An arginine on a strand of this YlxR domain-containing protein reaches out to meet both chains of an antibody Fv. More arginines sit along the strands and on nearby helices, making the site strongly positive.

Target sequence: MQPNCRRCISCRTAGPKVAFWRVVRVYPSQAIQLDEGMGRSAYLCRTSDCLQAAQKKNRLQRSLRSPVPPGIYDVLWERLHTQAALAANLPNALSNEDTTR

Starting Fv: VH: EVQLVQSGAEVKKPGESLKISCKGSGYTSTDYFIGWVRQMPGKGLEWMGDILTGDGDTTYSEKFKVQVTISADKSISTAYLQWSSLKASDTAMYYCARADKDPDDELTELIAYWGQGTLVTVSS VL: DIVMTQTPLSLSVTPGQPASISCRSSQSLVEVDGIYFLHWYLQKPGQSPQLLIYKASNRASGVPDRFSGSGSGTDFTLKISRVEAEDVGVYYCSQDYKLPITFGQGTKVEIK

Computed backbone of the complex, before any changes:
Amino acid sequence: MQPNCRRCISCRTAGPKVAFWRVVRVYPSQAIQLDEGMGRSAYLCRTSDCLQAAQKKNRLQRSLRSPVPPGIYDVLWERLHTQAALAANLPNALSNEDTTR
Amino acid sequence: EVQLVQSGAEVKKPGESLKISCKGSGYTSTDYFIGWVRQMPGKGLEWMGDILTGDGDTTYSEKFKVQVTISADKSISTAYLQWSSLKASDTAMYYCARADKDPDDELTELIAYWGQGTLVTVSS
Amino acid sequence: DIVMTQTPLSLSVTPGQPASISCRSSQSLVEVDGIYFLHWYLQKPGQSPQLLIYKASNRASGVPDRFSGSGSGTDFTLKISRVEAEDVGVYYCSQDYKLPITFGQGTKVEIK
Repeated sequence: MQPNCRRCISCRTAGPKVAFWRVVRVYPSQAIQLDEGMGRSAYLCRTSDCLQAAQKKNRLQRSLRSPVPPGIYDVLWERLHTQAALAANLPNALSNEDTTR
Repeated sequence: EVQLVQSGAEVKKPGESLKISCKGSGYTSTDYFIGWVRQMPGKGLEWMGDILTGDGDTTYSEKFKVQVTISADKSISTAYLQWSSLKASDTAMYYCARADKDPDDELTELIAYWGQGTLVTVSS
Repeated sequence: DIVMTQTPLSLSVTPGQPASISCRSSQSLVEVDGIYFLHWYLQKPGQSPQLLIYKASNRASGVPDRFSGSGSGTDFTLKISRVEAEDVGVYYCSQDYKLPITFGQGTKVEIK
């Protein structure tokens, strides 16, 4: 398979590597971190549905074959909340908000 | 060699429960998805869902998620498809199939190996 | 869900003649690196489906070279250069780009 294509661990949709969040178990320290590092990696769509599913089913731990600190999920949720807040403050942030804020 | 051996044909009445099995051999069973595919008489193939046998993580087609339960027993490399209350419309051939992972792409869902099928007949 | 549409649904072929089956997907099955998430299966009478072609054009182990696959984007073709009696059955295209995995309706190939 091509080195630039990955699947989300939750929805299993294929896509370019850059379209996902990357969670890495870094070699040789075995530390779990986001975005950068050399080591075993898992990829996740940048959506609340995929993050929630990964957390509920513990899919990062399975994929990385290592315990995943809860702080990793906290950071990813913060990214989603920040993206939502920034979108809500922009003039064109009207899509899909007919009933909620 | 990779083999998927399914349990034998079943003749049932509406309202009865049923659990059919798919035993895998020739590979490390915990690393692979086992899927279930329905073929109604004279019809095509429908993916019902799958399970990663190592941890029991299941995914269902929306059409089937309320109708069946997919489970596994990793200690005997076996996946299951189960109905709590069969209907006549459940009459079909059921195949298990192993999705595979390309060694260079951990996320390939290619179905490469199929069981022999289990015919389920539900009639009053 | 990605809808897979096959044409024709039935094909009657004189032995030794070519056959061609079309599969069209409701959305593109290709990624940035030219990977096609499209596969072909043959179900011979009374048998389980068998993988025939994977990733649009790659023959599975043991598949004769008279079978070939091609296509891109949403349009894919399976060709049999010379149909033999053992090629009788129902041919299915399938995608694994997104869940649920979906199949075409099938193309029944018969000898006339």

Every structure and binding outcome here comes from computation, not experiment. Numbering runs sequentially along each chain, and each trial is compared with the reference, the best design so far.

Trial 1 makes the light-chain edit F37Q in CDR-L1, where the phenylalanine rests against target C5, R7 and A14. The edit is predicted to make the binder far less potent. The variant cannot be placed reliably, but glutamine probably offers a poor substitute for the ring's flat, nonpolar face.

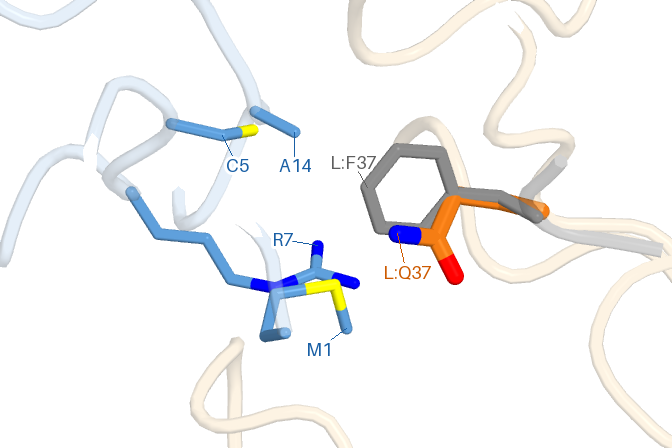
Light-chain F37Q is laid onto the reference pose, with the old side chain gray, the new one orange, and target M1, C5, R7 and A14 blue. Only one of the repeated predictions is pictured each time, with dashes for its possible hydrogen bonds; a bond that most other predictions lack is treated as absent in the text.

Trial 2 tries heavy-chain D50V in CDR-H2, whose aspartate forms a salt bridge with target R12. The modelled binder holds on far more loosely than the reference. No dependable structure emerges, though valine cannot pair with arginine's charge, and that is the likely cost.

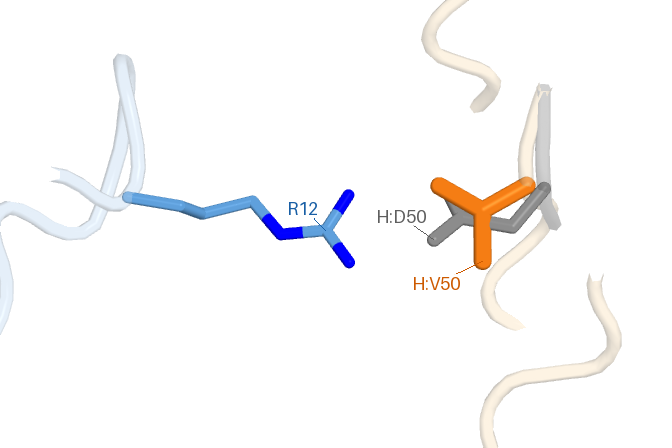
Heavy-chain D50V is laid onto the reference pose beside target R12.

In trial 3, light-chain L99P replaces a CDR-L3 leucine lying against target R12. The computed verdict is destabilizing for binding. The new contacts are uncertain; proline may cover less of the arginine or bend the loop unfavorably.

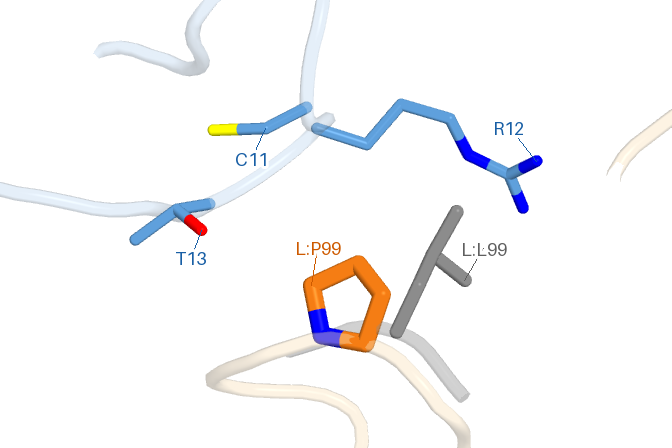
Light-chain L99P appears with target C11, R12 and T13.

Trial 4, light-chain F37Y, adds a hydroxyl to the ring that meets target C5, R7 and A14. Predicted potency falls far below the reference's, and the pose is unresolved. Since both glutamine and tyrosine do badly, this spot may be snug and unwelcoming to polar groups.

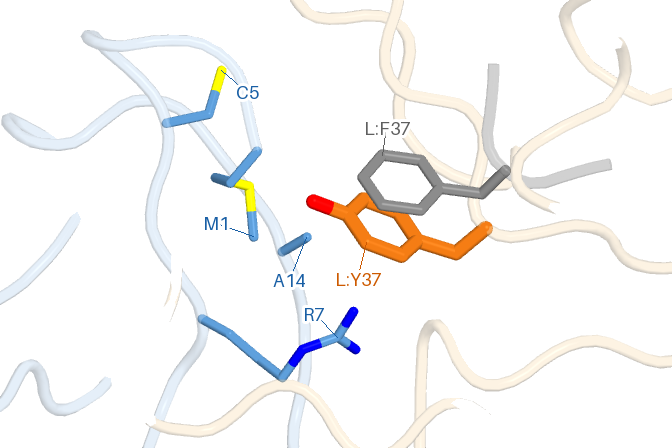
Light-chain F37Y appears with target M1, C5, R7 and A14.

Trial 5 pairs heavy-chain T58S in CDR-H2 with light-chain D33K in CDR-L1. The threonine grazes target K57 and R59, while the aspartate brushes target Q2, N4 and C5. The binder is expected to hold on more loosely. There is no trustworthy pose to inspect. Trading an acid for lysine near a positive target could hurt, but neither edit is tested alone.

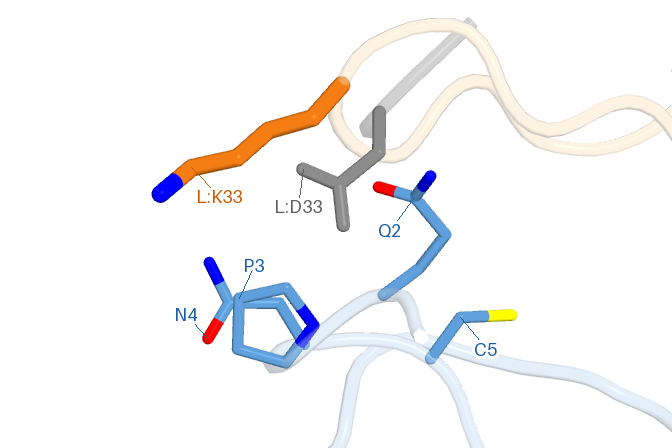
Light-chain D33K is shown with target Q2, P3, N4 and C5.

Trial 6 makes heavy-chain T58R, at that same threonine bordering target K57 and R59. The prediction is neutral for binding, so the reference stays. The arginine finds no lasting partner, which may explain the tolerance. Elsewhere, heavy-chain E106 gains a salt bridge with target R6, and light-chain I35 leaves target Q2.

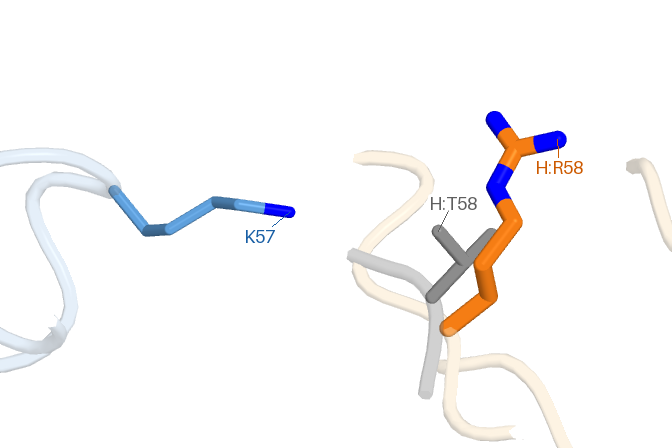
Heavy-chain T58R is shown with target K57.

In trial 7, heavy-chain T59Y replaces a CDR-H2 threonine that hydrogen-bonds to target R12. The edit renders the binder far less potent in the prediction. Its placement is unclear, but tyrosine is plausibly too long to keep that bond and may crowd the arginine.

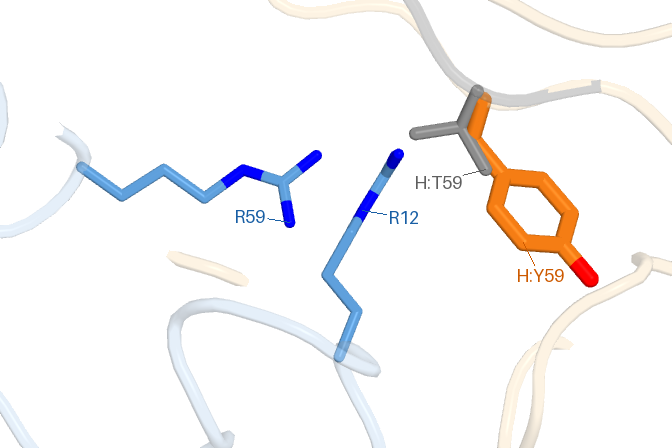
Heavy-chain T59Y is overlaid on the reference pose with target R12 and R59.

Trial 8 introduces light-chain V32Y in CDR-L1, where valine sits against target P16. The computed hold is far looser than the reference's. With no reliable structure, a reasonable guess is that the ring overfills a space suited to a small hydrophobic side chain.

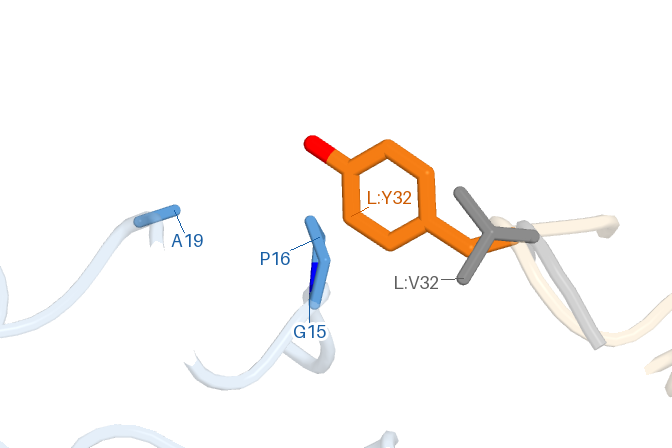
Light-chain V32Y is overlaid on the reference pose with target G15, P16 and A19.

Trial 9 is light-chain Y97Q in CDR-L3. The tyrosine leans on target A14, and their backbones share a hydrogen bond. The predicted verdict is stabilizing, and this variant becomes the reference.

Glutamine keeps the backbone bond and gives up the packing. Light-chain V32 now reaches target N4 and C5, and heavy-chain D57 gains a salt bridge with target K57, while light-chain K98 loses target T13. Removing the bulky ring may let both chains settle more comfortably.

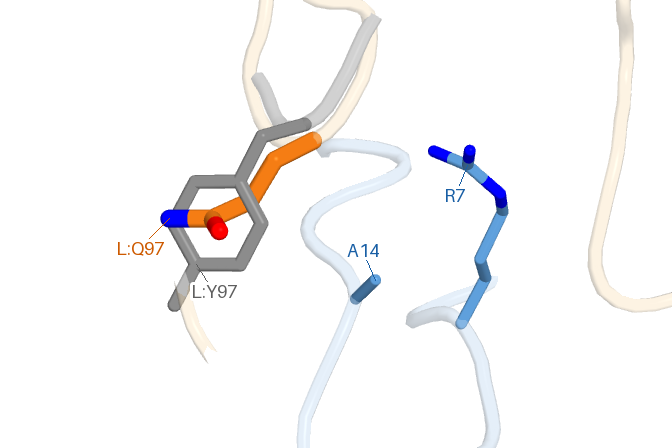
Light-chain Y97Q appears with target R7 and A14.

Trial 10 combines heavy-chain T58W and light-chain L99I. In the reference, the threonine has a backbone hydrogen bond to target K57, and the leucine touches target R12. Together the edits are predicted to lower potency, and both are dropped.

Tryptophan only skims K57, isoleucine still meets R12, and heavy-chain D31 gains a salt bridge with target R65. The lost hydrogen bond or isoleucine's different branching could be responsible; the trial cannot separate them.

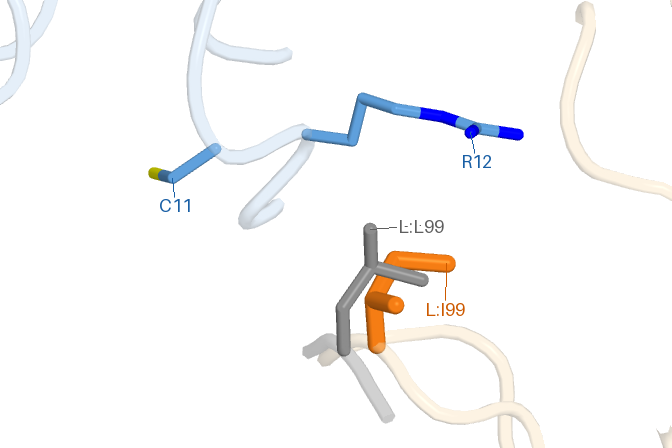
Light-chain L99I appears with target C11 and R12.

Trial 11 makes heavy-chain D55W in CDR-H2, where the aspartate lies against target R62. The modelled binder holds on about as tightly as the reference, and the edit is not kept. Tryptophan also rests on R62, suggesting that a ring can stand in for the acid here.

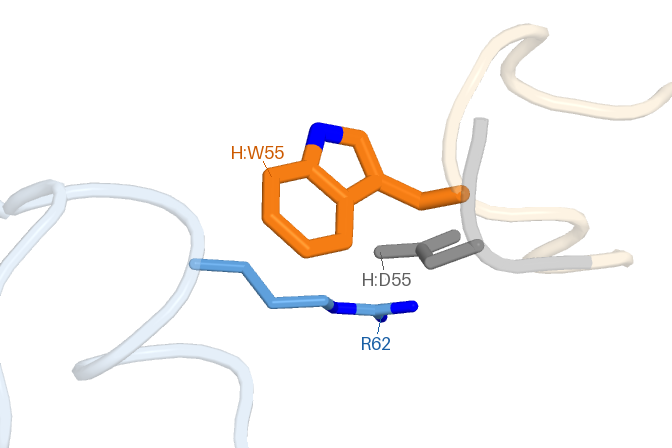
Heavy-chain D55W is shown with target R62.

In trial 12, heavy-chain E109Y replaces a CDR-H3 glutamate that lies along target R12 and forms a salt bridge with it. The computed effect is neutral, leaving the reference unchanged. Tyrosine contacts target R7 and R12, while heavy-chain D57 gains packing with target R62 and light-chain L99 with target C11. The added surface may offset the lost charge pair.

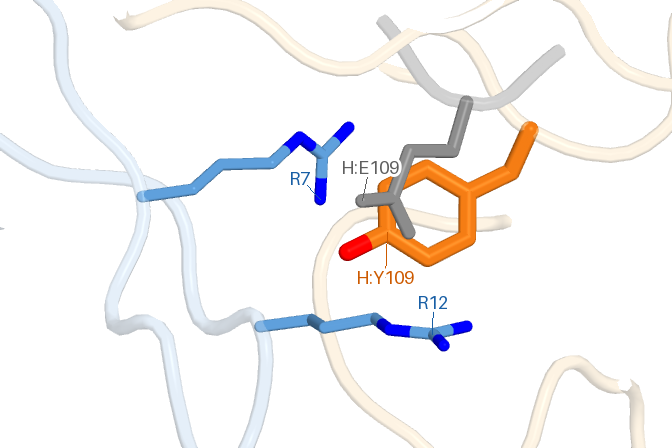
Heavy-chain E109Y is shown with target R7 and R12.

Trial 13 tries light-chain D96L in CDR-L3, whose aspartate holds target R7 through a salt bridge and a backbone hydrogen bond. The variant is predicted to be about equally potent and is not carried forward.

Only the backbone bond survives. Heavy-chain E109 also loses its salt bridge with target R12, and light-chain F37 slips off target R7. New contacts may compensate: heavy-chain P103 and T108 meet target M1, and light-chain K98 regains target T13.

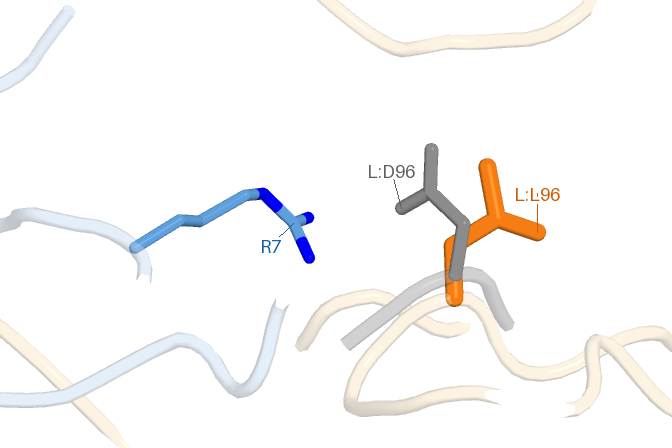
Light-chain D96L appears with target R7.

Trial 14 brings heavy-chain P103D and D105T to CDR-H3, where neither old residue touches the target consistently. The binder is expected to hold on more tightly, and both edits enter the reference.

The new aspartate has no steady partner, the threonine just brushes target R6, and heavy-chain D31 gains a salt bridge with target R65. The local contacts do not explain the gain. A change in loop shape might, though neither edit can be credited alone.

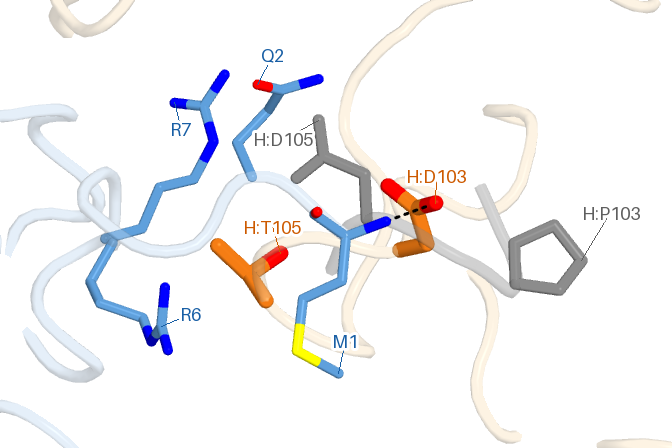
Heavy-chain P103D and D105T appear with target M1, Q2, R6 and R7, with the old binder laid onto the new pose.

Trial 15 makes heavy-chain E109N. In the current reference, the glutamate rests against target R7 and forms salt bridges with R7 and R12. The predicted verdict is stabilizing, and the edit is kept.

Asparagine fits against both arginines and hydrogen-bonds to the side chain and backbone of R12. Light-chain D33 gains a hydrogen bond to the backbone of target N4, while heavy-chain D31 loses its bridge to target R65. With tyrosine neutral here on an earlier reference, fit and hydrogen-bond geometry seem to matter more than charge.

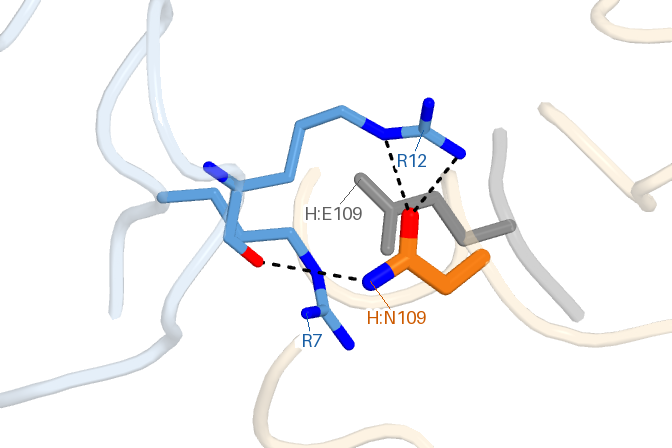
Heavy-chain E109N appears with target R7 and R12.

The best design of the series carries light-chain Y97Q and heavy-chain P103D, D105T and E109N. It is predicted to bind far better than the start, with moderate confidence in the modelled interface.

Final Fv: VH: EVQLVQSGAEVKKPGESLKISCKGSGYTSTDYFIGWVRQMPGKGLEWMGDILTGDGDTTYSEKFKVQVTISADKSISTAYLQWSSLKASDTAMYYCARADKDDDTELTNLIAYWGQGTLVTVSS VL: DIVMTQTPLSLSVTPGQPASISCRSSQSLVEVDGIYFLHWYLQKPGQSPQLLIYKASNRASGVPDRFSGSGSGTDFTLKISRVEAEDVGVYYCSQDQKLPITFGQGTKVEIK

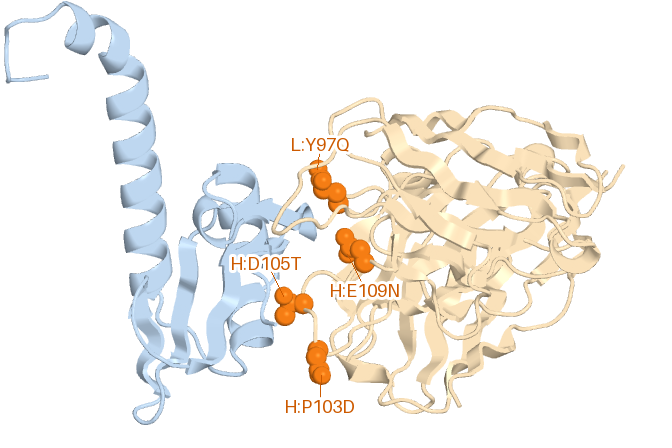
The whole final complex has the target in pale blue, the binder in pale orange, and side chains that differ from the start as orange spheres.

The predictions favor a binder that closely surrounds target R12: an acid at heavy-chain 50, a small hydrogen-bonding residue at heavy-chain 59, a short amide at heavy-chain 109 and leucine at light-chain 99. Heavy-chain F33 adds packing there, and heavy-chain D57 pairs with target K57, R59 and R62, although neither is varied.

Along the target's strands, the predictions favor phenylalanine at light-chain 37 against C5, R7 and A14, and compact valine at light-chain 32 near P16. Light-chain 96 and 97 supply backbone hydrogen bonds, with glutamine preferred over tyrosine at 97.

They argue against bulky rings at heavy-chain 59 and light-chain 32, polar groups at light-chain 37, and proline at light-chain 99. Positive as this target is, it does not seem to need every acid: heavy-chain 55 and 109 and light-chain 96 can each do without one, whereas heavy-chain D50 is worth keeping.